The target is a tail protein identified in metagenomes, and its sequence, which may represent a single domain, is: MMDRKQADRIIALLERIADTYPAREDIQFFTPDTDTVPAGTALTVTFTLRRDFEIVITELYCDTRANCSYYWIFGGVKYELNEVAFSHGKRLREGGDWNIILRISNTGTTDVEVGYYLKGWARRKG

The site is a surface of strands and adjoining loops, mixing hydrophobic and charged side chains. The binder is a nanobody, starting from this sequence: QVQLQESGGGLVQAGGSLRLSCAASGRSISDFNIGWFRQAPGKEREFVAAVNGYGGTTYYADSVKGRFTISRDNAKNTVFLQMNSLKPEDTAVYYCAGDIIDGNPYRPSRYYYWGKGTQVTVSS

Residues are numbered sequentially along each chain, not by an antibody scheme. All the structures and binding effects described here are computed predictions, not laboratory measurements.

At the outset, the nanobody's CDR3 loop lies across target I27, F29, F47 and F53 and pairs arginines with the acidic target residues D33 and D35. CDR1 sits alongside, reaching target I27, R50 and R124. Each step edits the reference, the best design so far, and is compared with it.

What happens with D102→T, in CDR3? The variant outperforms the starting design in silico and becomes the reference. Aspartate and threonine both rest against target T48 and form the same backbone-to-backbone hydrogen bond with it. The contacts therefore do not explain the gain, though threonine's preference for extended backbones may suit this pairing.

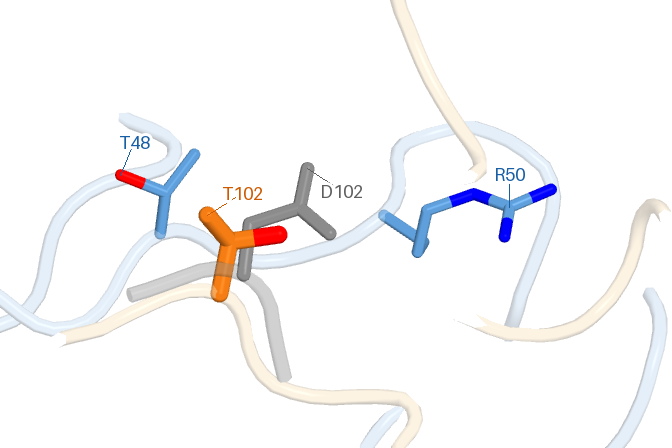
Binder edit D102→T is shown beside target T48 and R50, with the old side chain gray, the new one orange and target residues blue. These views use one predicted model apiece and draw its polar contacts as dashes; the text follows the consensus of the predictions, so the two can differ.

What do the neighboring CDR3 edits I100→F and I101→V do together? They outperform the reference in silico, and both are carried forward. Binder F100 keeps the isoleucine's contacts with target I27, F29, F53 and A122, and also reaches L49 and I55. Binder V101 stays against target F29, F47 and L49 and adds T31.

The larger ring plausibly fills this hydrophobic patch more completely, but neither edit is tested alone. Contacts also shift elsewhere: binder R27 gains hydrogen bonds to the backbone of target R24 and D26, and binder Y54 meets target D52.

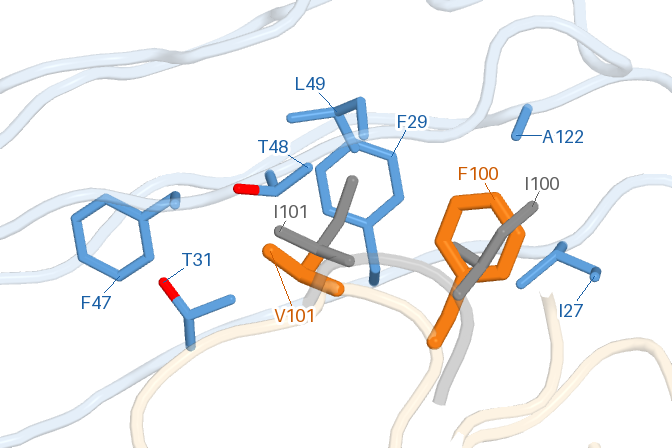
Binder edits I100→F and I101→V are shown among target I27, F29, T31, F47, T48, L49 and A122.

How does D31→E, which lengthens an acidic side chain in CDR1, fare? It underperforms in silico, so the aspartate stays. Glutamate preserves the salt bridge to target R124 and the packing against target I27 and F53, but the backbone hydrogen bond to target R50 disappears. The new contacts of binder R27 and Y54 go too. A reasonable inference is that the loop must shift to accommodate the extra length.

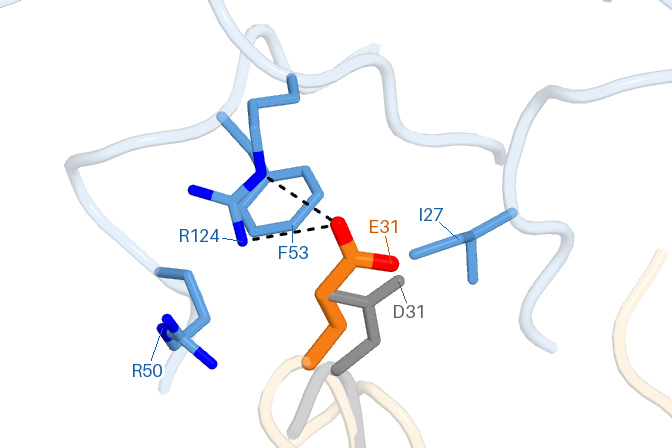
Binder edit D31→E is shown with target I27, R50, F53 and R124.

What if CDR3 takes both F100→Y and G103→L? In silico the pair underperforms by a wide margin and is dropped. In the reference, binder F100 sits in the hydrophobic patch and G103 only grazes target T46. The variant cannot be placed reliably on the target, so there are no new contacts to interpret. Burying a hydroxyl could be costly, as could replacing a flexible glycine with leucine, and this step cannot separate the two.

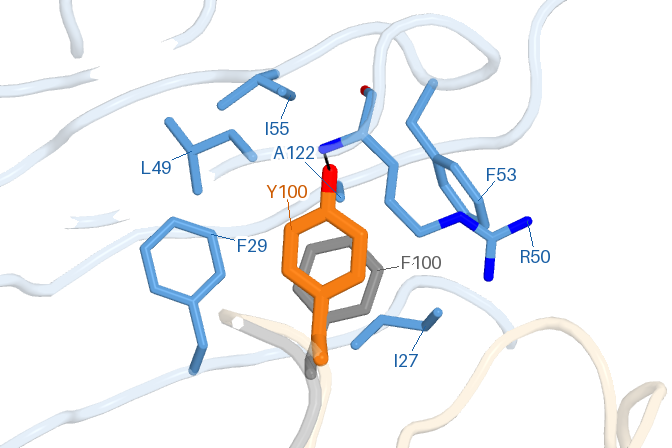
Binder edit F100→Y is shown with target I27, F29, L49, R50, F53, I55 and A122.

What comes of adding a methyl group in CDR2, with G53→A? The design underperforms badly in silico, and glycine is retained. Either residue makes only glancing contact with target R50, which does little to explain so large an effect. Elsewhere, binder S30 loses its backbone hydrogen bond to target R50, and binder R27 loses those to target R24 and D26. Perhaps glycine permits a local shape on which the neighboring CDR1 depends.

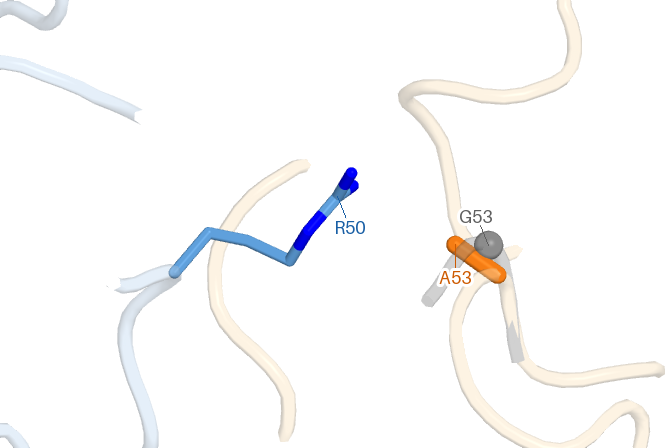
Binder edit G53→A is shown beside target R50.

How does CDR3 respond to F100→N, V101→T and S109→N? This variant greatly underperforms the reference in silico and is set aside. Before the edits, binder F100 and V101 cover the nonpolar surface around target F29 and L49, while binder S109 hydrogen-bonds to target D33. Afterward, no dependable arrangement of the complex emerges. Polar groups pay a price for leaving water without finding partners, which may be the trouble at positions 100 and 101, although N109 could contribute.

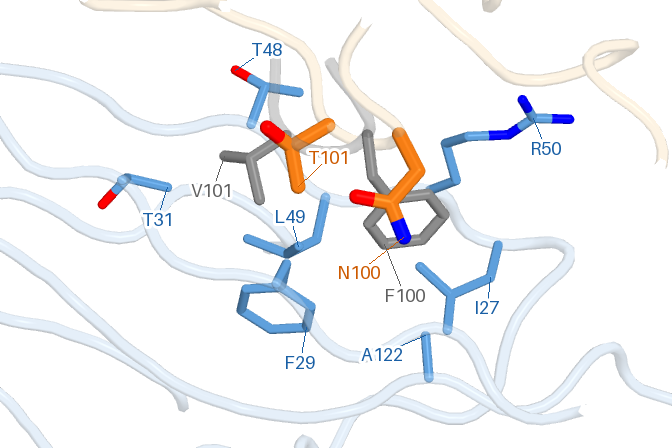
Binder edits F100→N and V101→T are laid onto the earlier design's pose, with target I27, F29, T31, T48, L49, R50 and A122.

And S109→F alone, which puts an aromatic ring in CDR3? It underperforms heavily in silico, leaving the reference unchanged. The serine's hydrogen bond to target D33 is lost, and the phenylalanine merely brushes target P32 and D33. Binder R27 and Y54 also lose contacts. The ring seems to give up a polar interaction without finding a surface to settle against.

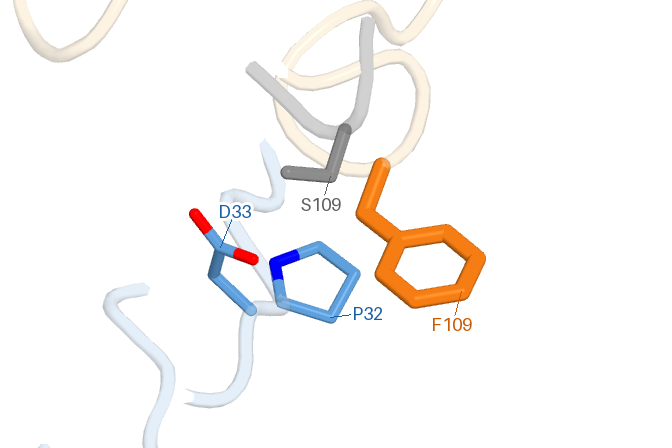
Binder edit S109→F is shown with target P32 and D33.

Where do F100→L and Y112→E, both in CDR3, leave the design? It underperforms severely in silico, and neither edit is kept. In the reference, binder F100 spans the hydrophobic patch and Y112 leans on target F30, but the variant's position on the target is too uncertain to read. Removing two aromatic rings may sacrifice too much packing, with neither edit clearly to blame.

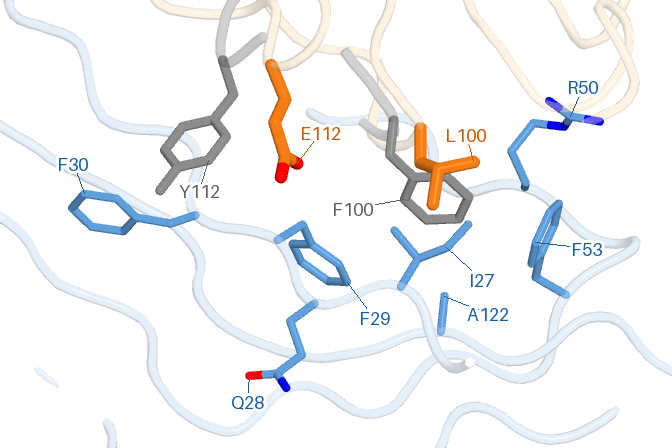
Binder edits F100→L and Y112→E are shown with target I27, Q28, F29, F30, R50, F53 and A122.

What follows from Y54→S in CDR2, combined with N104→R and R110→W in CDR3? The combination outperforms in silico, and all three edits enter the reference. Binder N104 has no consistent partner, whereas R104 forms salt bridges with target D33 and D35 and a hydrogen bond to target Y116. At binder position 110, tryptophan gives up the arginine's salt bridge to target D33 but hydrogen-bonds to that residue, and lies against target T31, V45 and F47. Binder S54 keeps the tyrosine's contact with target R50 and loses the one with D52.

The chemistry looks complementary, with one position supplying positive charge to the acidic patch while another covers the nonpolar surface next to it. Still, the credit belongs to the set as a whole.

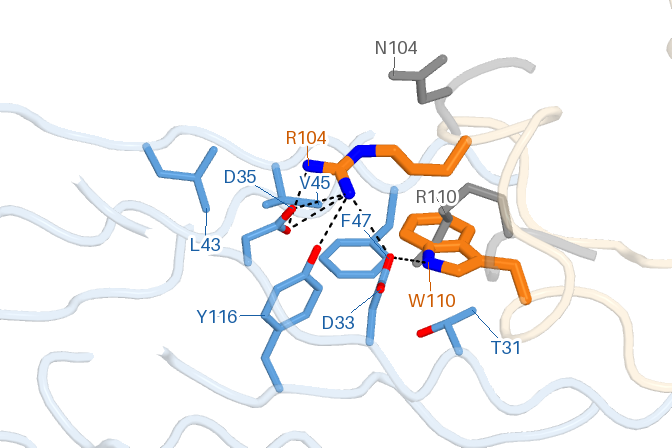
Binder edits R110→W and N104→R are shown with target T31, D33, D35, L43, V45, F47 and Y116.

What does Y112→E do by itself? The variant is about level with the reference in silico and is not adopted. Binder Y112 now lies along target Q28, F29 and F30, which glutamate only skims, and binder Y113 loses its hydrogen bond to the backbone of target Q28. The tyrosine's packing appears dispensable here. That casts suspicion on F100→L in the earlier pair, though the reference has changed since then.

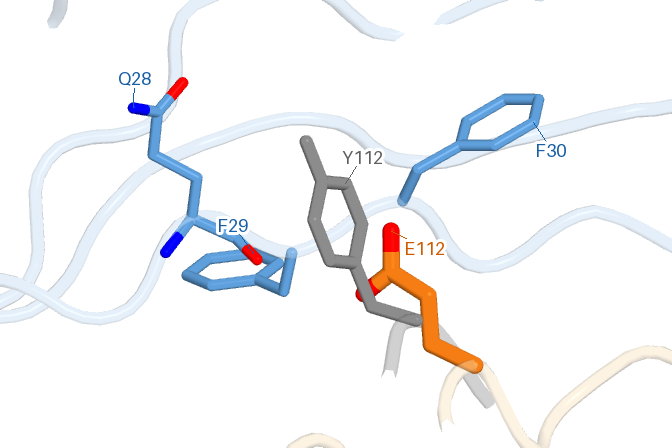
Binder edit Y112→E is shown with target Q28, F29 and F30.

How about Y112→H at the same position? It underperforms in silico, so tyrosine remains. Histidine keeps no lasting contact with target Q28, F29 or F30, and binder Y113 again loses its hydrogen bond. Since glutamate loses that bond without penalty, the difference may lie in histidine's fuller withdrawal from the strand.

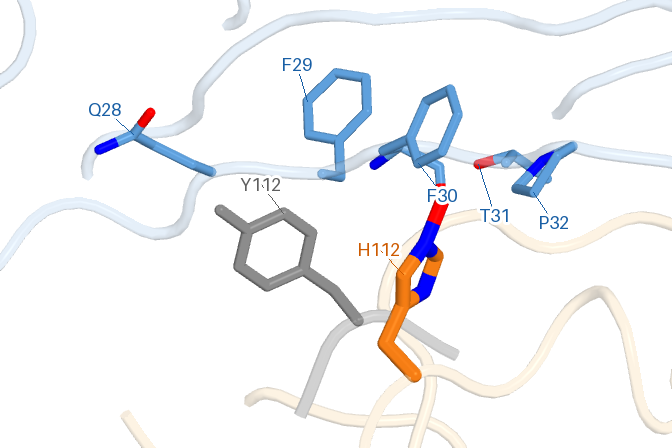
Binder edit Y112→H is shown with target Q28, F29, F30, T31 and P32.

What happens when F100→I is paired with T102→V? The result roughly ties with the reference in silico, and the edits are left behind. Binder I100 holds on to target I27, F29, R50 and F53 but lacks the ring's reach to L49, I55 and A122. Binder V102, branched like threonine, preserves the backbone bond to target T48. Phenylalanine's wider coverage thus seems unnecessary in this combination, a reason not to credit it alone for the earlier gain.

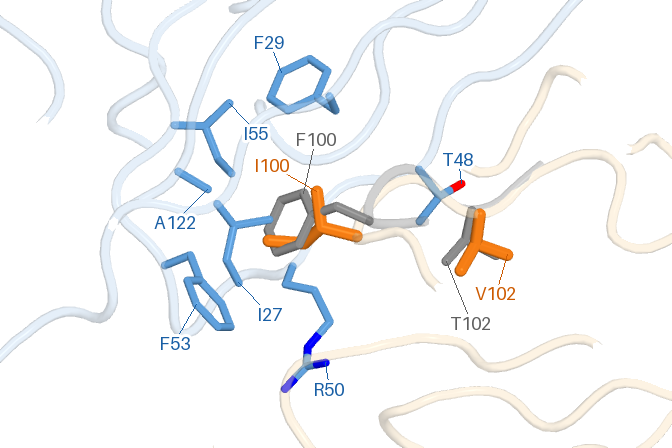
Binder edits F100→I and T102→V are shown with target I27, F29, T48, R50, F53, I55 and A122.

What of F32→Y in CDR1, together with D99→A and Y112→E in CDR3? In silico the trio performs much like the reference, which stands. Binder F32 rests against target I27, while Y32 only grazes I27 and R50. Binder position 99 has no regular partner either way. Binder E112 loses the tyrosine's contact with target Q28 but lies against F29 and F30 and hydrogen-bonds to the F30 backbone, so small losses and gains may cancel.

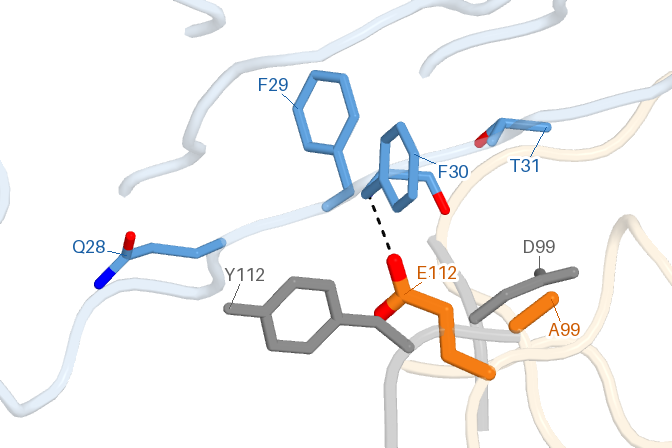
Binder edits Y112→E and D99→A are shown with target Q28, F29, F30 and T31.

How does the CDR2 edit N52→T compare? It comes out about even in silico and is not carried forward. Neither asparagine nor threonine consistently meets the target, which probably explains the indifference.

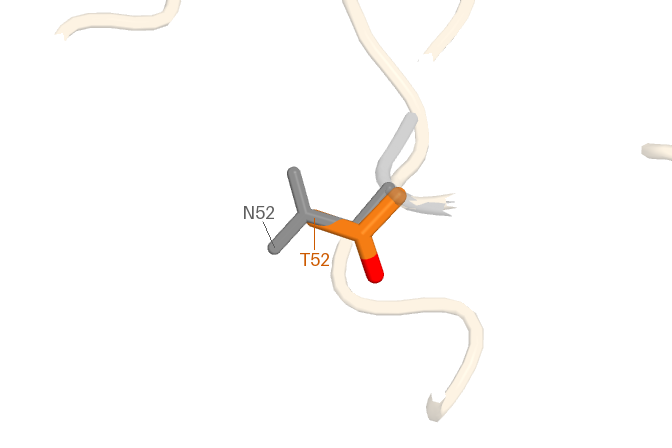
Binder edit N52→T is shown, with no target residue near enough to draw.

What results from R27→I in CDR1, with F100→Y and S109→E in CDR3? The variant underperforms sharply in silico and is discarded. Binder I27 still touches target I27 but lacks the arginine's hydrogen bond to the backbone of target E25. Binder Y100 keeps the phenylalanine's contacts and adds a hydrogen bond to the backbone of target R50, while binder D31 loses its own bond to that residue. Binder E109 gives up the serine's contacts with target P32 and brings negative charge close to target D33, and binder R107 loses its salt bridge to target D35. Repulsion is a plausible cause, but none of the edits is isolated.

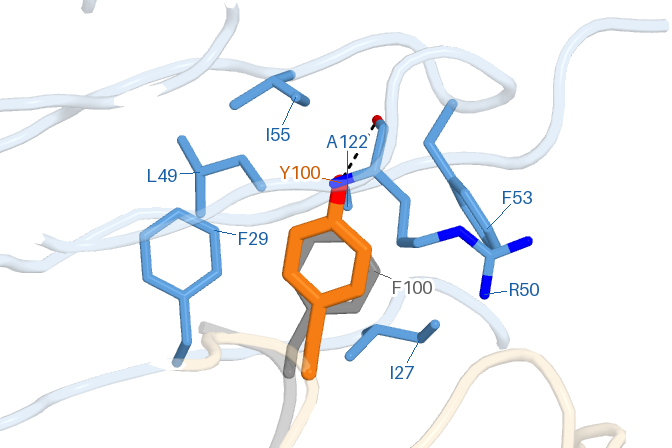
Binder edit F100→Y is shown with target I27, F29, L49, R50, F53, I55 and A122.

What does S30→N bring to CDR1? The design is about on a par with the reference in silico, and serine stays. Both residues hydrogen-bond to target R50 through their backbone, so the side chain presumably matters little.

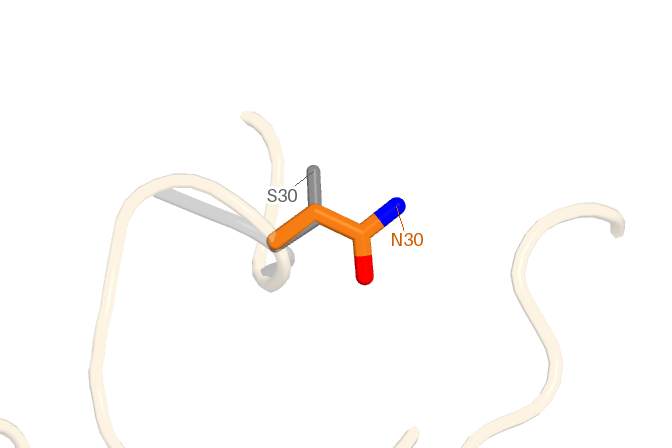
Binder edit S30→N is shown, with no target residue near enough to draw.

The best design overall carries Y54→S, I100→F, I101→V, D102→T, N104→R and R110→W. It far outperforms the start in silico, with a confidently predicted interface, and its sequence is: QVQLQESGGGLVQAGGSLRLSCAASGRSISDFNIGWFRQAPGKEREFVAAVNGSGGTTYYADSVKGRFTISRDNAKNTVFLQMNSLKPEDTAVYYCAGDFVTGRPYRPSWYYYWGKGTQVTVSS

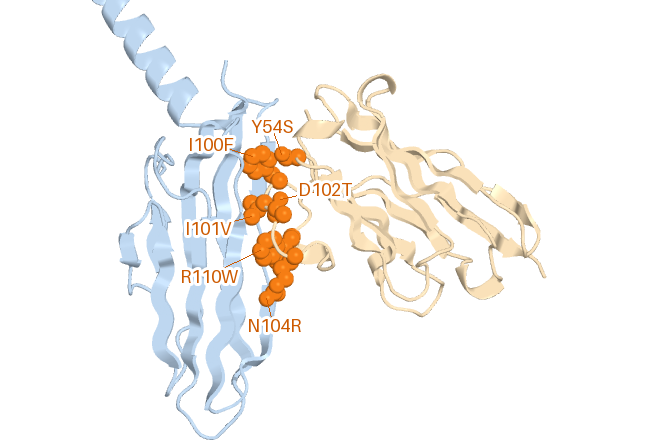
The final complex is shown with the target pale blue, the binder pale orange and the side chains that differ from the start as orange spheres.

What, then, does this target want from a binder? The predictions favor nonpolar side chains at binder positions 100 and 101, over target I27, F29, F47, L49 and F53. Phenylalanine and valine serve well, and isoleucine is tolerated at 100 alongside V102. Threonine is preferred to aspartate at binder position 102, whose backbone pairs with target T48. Around target D33 and D35, the favored arrangement has binder arginines at 104 and 107, a small polar serine at 109, and tryptophan at 110 covering target V45 and F47. In CDR1, binder D31 supplies a short acidic partner for target R124.

The predictions argue against lengthening binder D31, replacing G53 with alanine, or placing phenylalanine at 109 or histidine at 112. Tyrosine, asparagine or leucine at 100 and glutamate at 109 also appear only in designs that greatly underperform in silico, though always in the company of other edits.